The target, a MerR-like DNA binding protein from an unclassified Bradyrhizobium: MPTGIMAIPLETSNLLTLIQAAARLEPHLGRVNPINWLADTRRAKSYYRDLGVKPPVPVIHDRRLHYTEEEIERVIAELKAVKSGR

The starting minibinder: SLSLTREEQLRALEILAFFEVLVLRAAGRPPDADELPPSSPAAAAAYRELLPEQRELLRRYAAVYRRSPEARRDPYRSRLVDLFVRADRAARA

Folding the sequences together gives this model.
């Protein structure tokens, strides 16, 4: 009989607040302010050209914007790829 | 009005981004859509979803923002702020 059964959730999609998402992005954004970038309302004009990466797509939770960890990791991976190819 | 604190300004930007997503959703658009609709009904619906405290902070933010140089350099944010101000005025009339 196995000792110790660890219950691992089948789905662990964690939601990050804007502040938490900003903290995750900060090492990858250089001089760009991560809170301003996440909250920036200039989507049609500047996001893709300034950084070359589509900003994370938010979800609404508890009357606030949140971001999935998966979406933030996608953004980080793309920021790293742009840095390598520039 | 006097300026917002740094913390209040950051909070206002978060709430403005939330209002933007609510406007897009009310207009049947995804949260990453490139353009705001020119829709007063969508802005009114989004406004109703904001808490009184969120409306008050955005109202203070809008007053400061509209007199700032940034208002002339960011037409998208200016339009979003206009949508909020118009909805706020209509709801309070």
């Amino acid at each position: 009989m196995p000792t110790g059964i660890m219950a691992i959730p089948l789905e662990t999609s964690n939601l990050l607040t804007l502040i938490q998402a900003a903290a995750r992005l900060e090492p990858h954004l250089g001089r760009v302010n991560p809170i301003n970038w996440l909250a920036d309302t200039r989507r049609a004009k500047s996001y893709y050209r300034d950084l070359g990466v589509k900003p994370p797509v938010p979800v609404i939770h508890d009357r606030r914007l949140h971001y999935t960890e998966e979406e933030i990791e996608r953004v980080i991976a793309e920021l790293k790829a742009v840095k390598s190819g520039r | 009005s006097l300026s917002l604190t740094r913390e209040e300004q950051l909070r206002a930007l978060e709430i403005l981004a939330f209002f933007e997503v609510l406007v897009l959703r009310a207009a049947g658009r995804p949260p990453d859509a490139d353009e705001l609709p020119p829709s007063s009904p969508a802005a009114a619906a989004a406004y109703r979803e904001l808490l009184p405290e969120q409306r008050e902070l955005l109202r203070r933010y809008a007053a400061v923002y509209r007199r700032s140089p940034e208002a002339r350099r960011d037409p998208y944010r200016s339009r979003l702020v206009d949508l909020f101000v118009r909805a706020d005025r209509a709801a309070r009339a």

The target's site combines hydrophobic side chains (L18, I19, I35, A39, I60, L65), a proline-rich loop (P55 to P58) and basic residues (R42, R43, K45, R63, R64). All structures and effects on binding here are computed, not measured. Each mutant edits the current lead, the best binder so far.

## Mutant 1

Q: Does P31W make a better or a worse binder?

A: A better one, by prediction. Proline in this binder loop touches only target P58, while tryptophan lies along P55, P56, V57 and P58, its broad ring probably suiting the prolines. The pose shifts: binder A33 gains a backbone hydrogen bond to target K45, and binder D32 loses its salt bridge to target K54. P31W is kept.

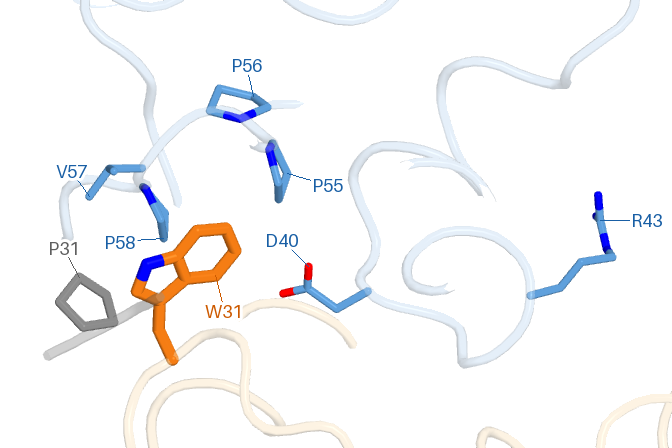
P31W beside target P55 to P58, with the old side chain gray, the new orange and target residues blue. Only one of the repeated predictions is pictured each time, with dashes for its possible hydrogen bonds; the text counts only contacts that most of the models share.

## Mutant 2

Q: Is L10F+W31I+D34E a stronger binder?

A: No, it is predicted to be weaker. Binder F10 meets target I35 as leucine did, but I31 reaches only target P58, and position 34 loses its salt bridge to target R49. Losing the large ring plausibly contributes.

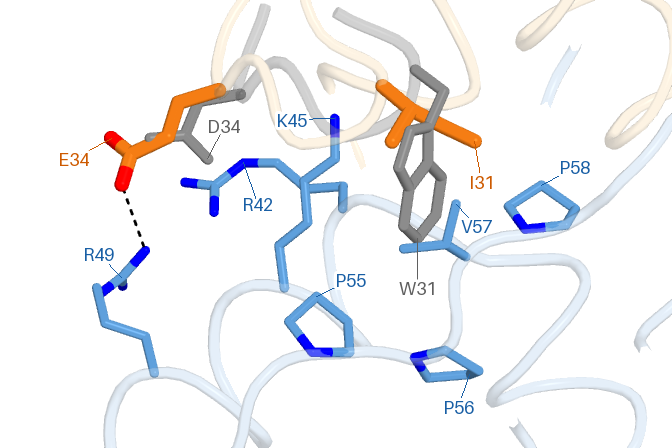
W31I+D34E near target K45, R49 and P55 to P58.

## Mutant 3

Q: What affinity change is expected for D34E alone?

A: None to speak of. The longer acid still pairs with target R49 and rests against K45, while binder A33 loses its hydrogen bond. The current lead stays.

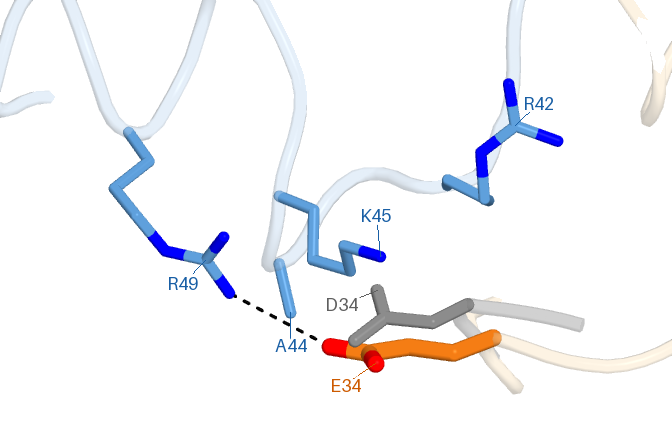
D34E near target K45 and R49.

## Mutant 4

Q: Does F18E+W31P+Y61F enhance predicted affinity over the current lead?

A: No, it falls sharply, and no reliable pose emerges. Binder F18 had nestled against target I60, R63, R64 and L65, where burying an acid may be costly. The tryptophan also goes, so blame is uncertain; binder Y61 had no consistent contact.

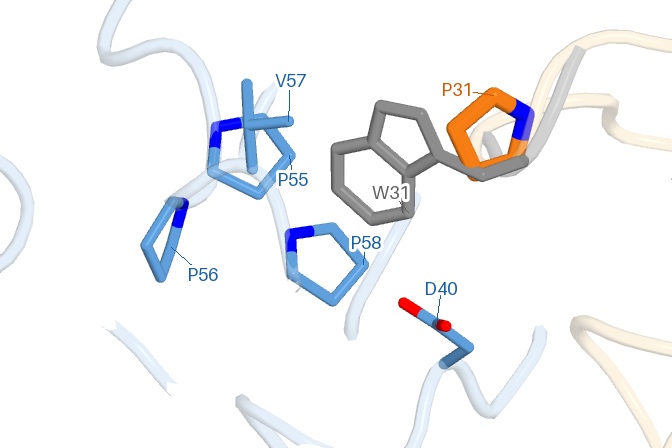
W31P laid onto the earlier pose, beside target P55 to P58.

## Mutant 5

Q: Should F18L bind worse than the current lead?

A: No, about the same is expected. Leucine holds target I60, R64 and L65 but not R63, and binder L22 picks up target I60. An aromatic ring seems unnecessary here, though the edit is not kept.

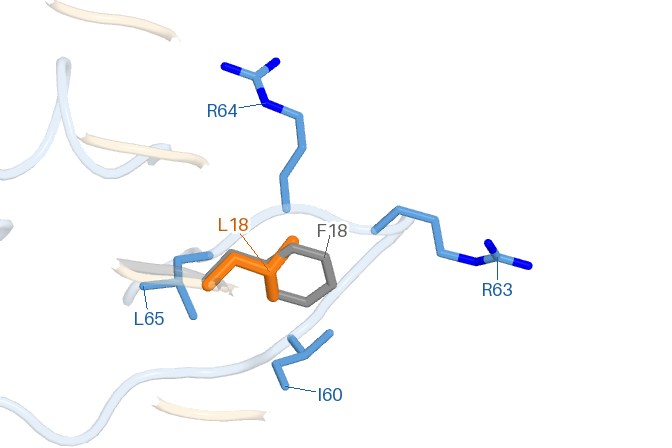
F18L among target I60, R63, R64 and L65.

## Mutant 6

Q: Does E49K+L50Y+L51M make the binder better or worse?

A: Far worse in the prediction, with no dependable pose. Binder E49 had a backbone hydrogen bond to target R63, which L51 leaned on and L50 grazed. Lysine may repel that arginine, but its effect is not isolated.

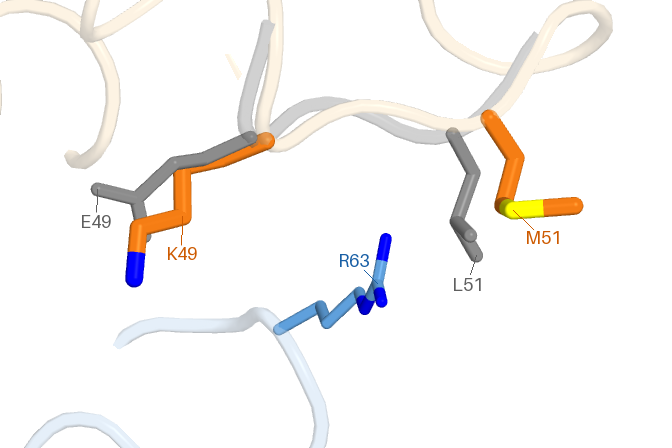
E49K+L51M laid onto the earlier pose, beside target R63.

## Mutant 7

Q: Is E14Y+E49Q a stronger binder?

A: No, it is modelled as much weaker. Binder E14 lay against target L18 and I19; in the shifted pose, tyrosine merely brushes N33. Binder Q49 hydrogen-bonds to target Q20 instead of R63. One or both acids may help position the binder on this basic surface.

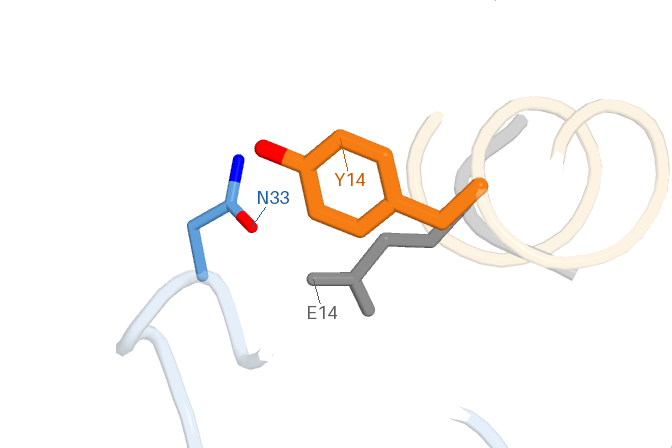
E14Y near target N33, with the old binder laid onto the new pose.

## Mutant 8

Q: What is the expected affinity change for R11M+F18M?

A: An increase. Binder R11 hardly reached target I19, whereas M11 lies against target R64, where a neutral chain may fit better than another positive charge. Binder M18 retains phenylalanine's partners. Binder E14 gains a hydrogen bond to the backbone of target L65, though V21 loses touch with that residue. Both edits are kept.

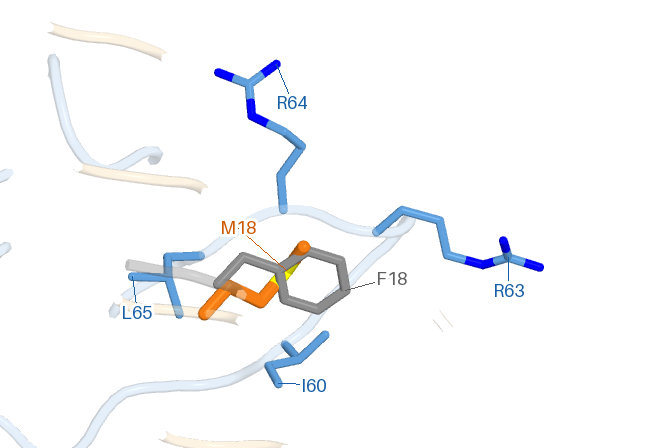
F18M among target I60, R63, R64 and L65.

## Mutant 9

Q: Does A17S+M18R+E49R show enhanced affinity?

A: No, predicted affinity is greatly diminished, and the pose is uncertain. Binder A17 had sat on target A39, while M18 and E49 both met target R63. Adding arginines beside that basic residue plausibly causes repulsion.

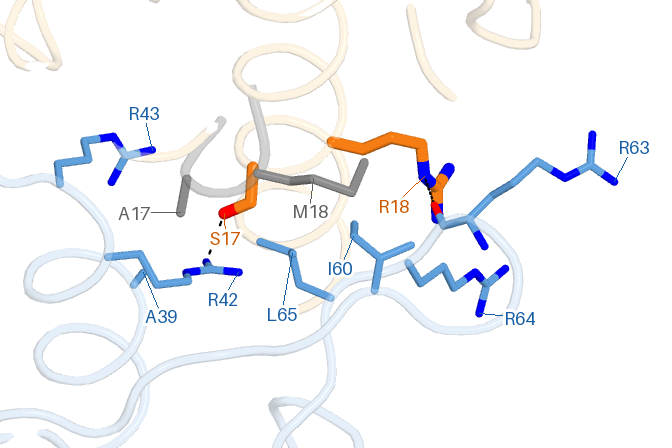
A17S+M18R near target A39, I60, R63 and R64.

## Mutant 10

Q: Should L10N+D34E+Y76Q bind worse than the current lead?

A: No, it is predicted to bind better. Binder N10 touches target I19 as well as I35, E34 trades target R49 for K45, and Q76 trades target T41 for R42. As the pose shifts, binder L13 reaches target I35, and E14 hydrogen-bonds to the target backbone at L18 and I19 instead of L65. This reseating may explain the gain. All three edits carry forward.

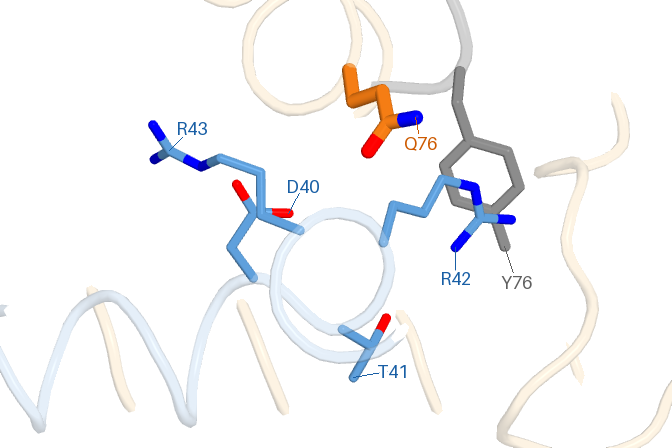
Y76Q beside target D40 to R43.

## Mutant 11

Q: Is the binder better or worse with A17S+E20D+A33K?

A: Neither; predicted binding stays comparable. Binder S17 still fits against target A39, D20 preserves the salt bridge to target R42, and K33 preserves the backbone hydrogen bond to it. Contacts with target K45 are lost, but so is a like-charge pairing with R43. The current lead stays.

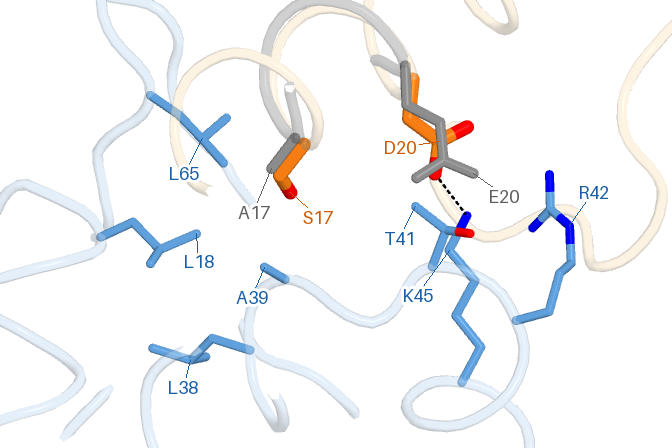
A17S+E20D near target A39 and R42.

## Mutant 12

Q: Is E14D+A17G+E34Q a stronger binder?

A: No, it is computed to be weaker. Binder D14 keeps the salt bridge to target R64 but bonds to the backbone of L65 instead of L18 and I19. Glycine nearly loses target A39 and may loosen the binder helix. New hydrogen bonds from Q34 to target R42 and K45 apparently cannot compensate.

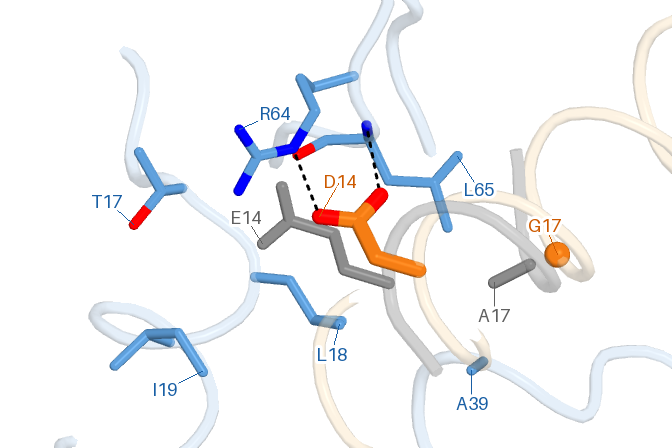
E14D+A17G near target L18, I19, A39 and R64.

## Mutant 13

Q: What affinity change is expected for V21Y+Q54W?

A: A large decrease, without a trustworthy pose. Binder V21 had fitted against target P58 and I60, and Q54 had hydrogen-bonded to the backbone of target R63. Bulky rings may overcrowd either spot.

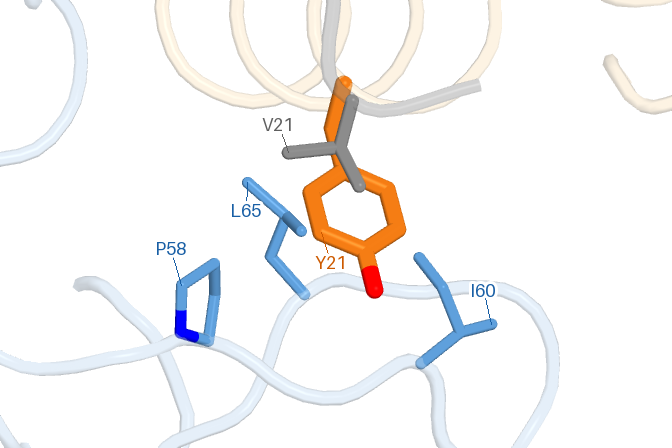
V21Y near target P58, I60 and L65.

## Mutant 14

Q: Does L13D+L51Q enhance predicted affinity?

A: No, it diminishes it. Binder Q51 still meets target R63, but D13 abandons target I35, probably a poor partner for a charge. Binder E14 also slips from the backbone of target L18 and I19 to L65.

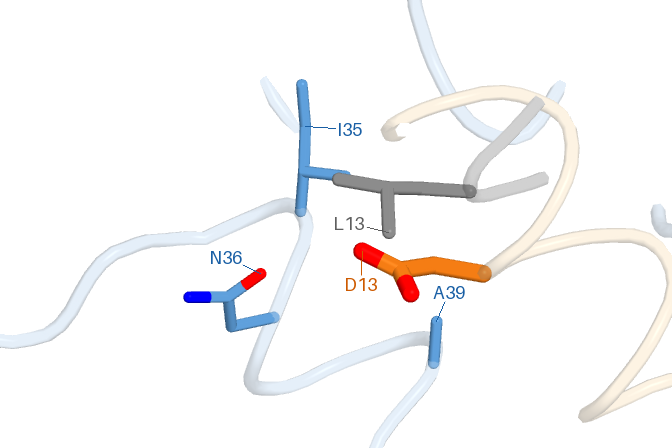
L13D near target I35, N36 and A39.

## Mutant 15

Q: Should D32R bind worse than the current lead?

A: No, the prediction is about level. Arginine gives up the backbone hydrogen bond to target K45 and only skims the surface, suggesting that bond is dispensable. The edit is not kept.

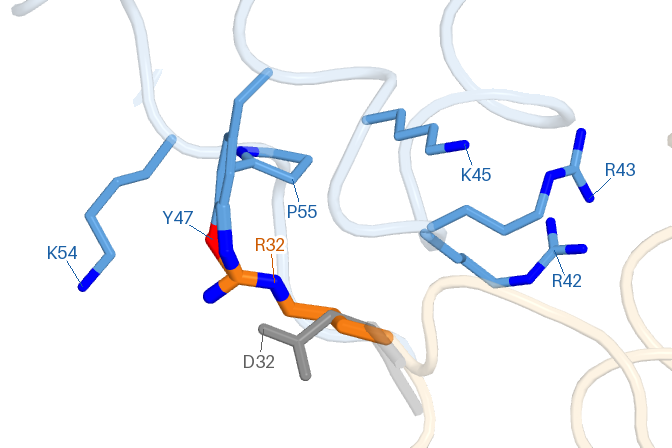
D32R near target R42, K45 and P55.

## Mutant 16

Q: Does A33L make a better or a worse binder?

A: A far worse one, as modelled. The backbone hydrogen bond to target R42 disappears, and binder D32 and E34 both lose target K45. Lysine was tolerated here in mutant 11, so leucine's branching or hydrophobicity, more than size, may unsettle the loop.

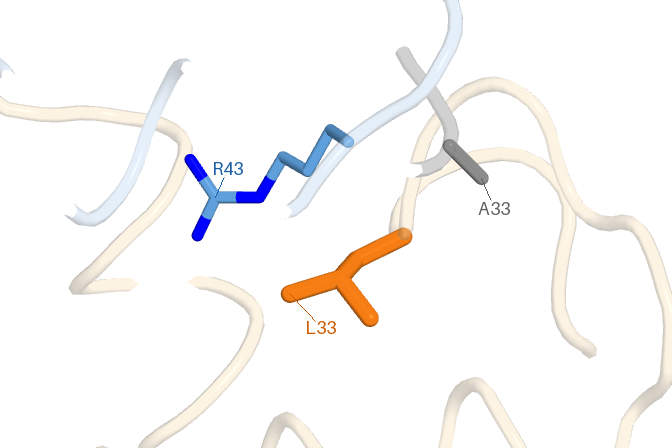
A33L near target R43, with the old binder laid onto the new pose.

## Mutant 17

Q: Is M18F+W31Y+R77Y a stronger binder?

A: No, it is predicted to be much weaker. Binder F18 keeps methionine's partners, but Y31 covers only target V57 and P58, and Y77 loses arginine's hydrogen bond to target N36. The pose shifts, costing binder M11, A17 and L22 contacts. No single edit can be blamed.

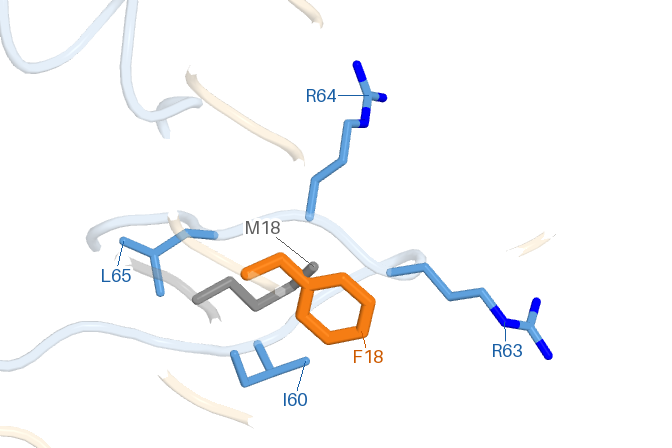
M18F among target I60, R63, R64 and L65.

## Mutant 18

Q: What is the expected affinity change for L13V+E14I?

A: A decrease. The shorter binder V13 loses target I35. Binder I14 touches target L18, I19 and I35 but cannot make glutamate's hydrogen bonds or salt bridge, which nonpolar contact seemingly fails to replace.

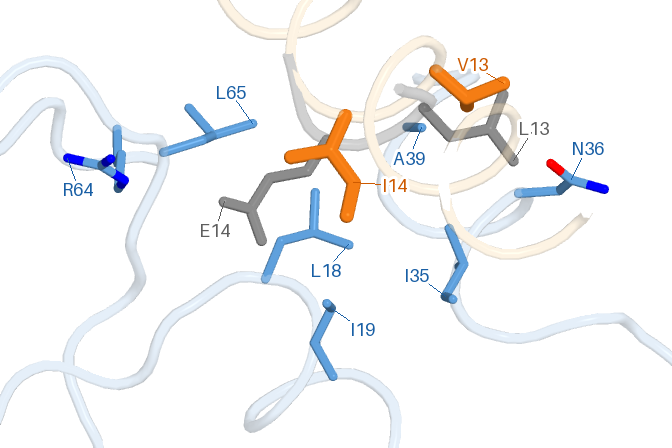
L13V+E14I near target L18, I19, I35 and R64.

## What this target wants

The best design carries L10N+R11M+F18M+P31W+D34E+Y76Q. It has a confidently modelled interface and is predicted to bind far better than the start.

Its sequence: SLSLTREEQNMALEILAMFEVLVLRAAGRPWDAEELPPSSPAAAAAYRELLPEQRELLRRYAAVYRRSPEARRDPQRSRLVDLFVRADRAARA

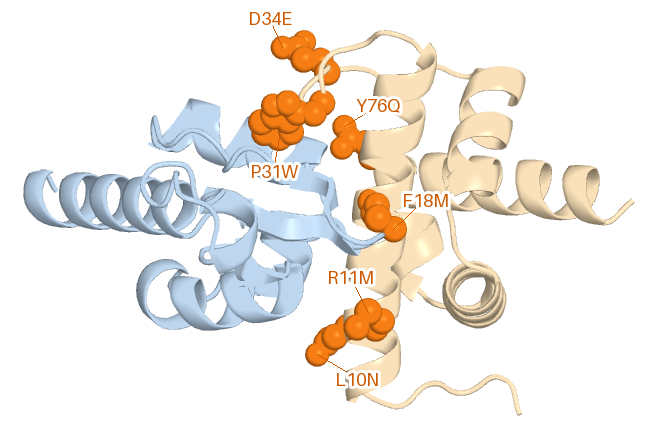
The final complex, target pale blue and binder pale orange, with side chains changed from the start as orange spheres.

The predictions favor tryptophan at binder position 31, spanning target P55 to P58, the only gain traced to one edit. Along the binder's first helix, they favor L13 on target I35, a small residue at 17 on target A39, V21 on target P58 and I60, and nonpolar chains at 11 and 18 beside target R64. They also favor binder acids facing target arginines: E14 at R64, where it reaches the L18 and I19 backbone too, either acid at 20 for R42, and E49 at R63. Binder positions 32 and 34 appear more forgiving.

The predictions clearly disfavor leucine at binder position 33. On the less certain evidence of combined edits, they also disfavor charge at 13 or 18, replacing the glutamate at 14 or 49, glycine at 17, bulky rings at 21 or 54, and smaller residues at 31.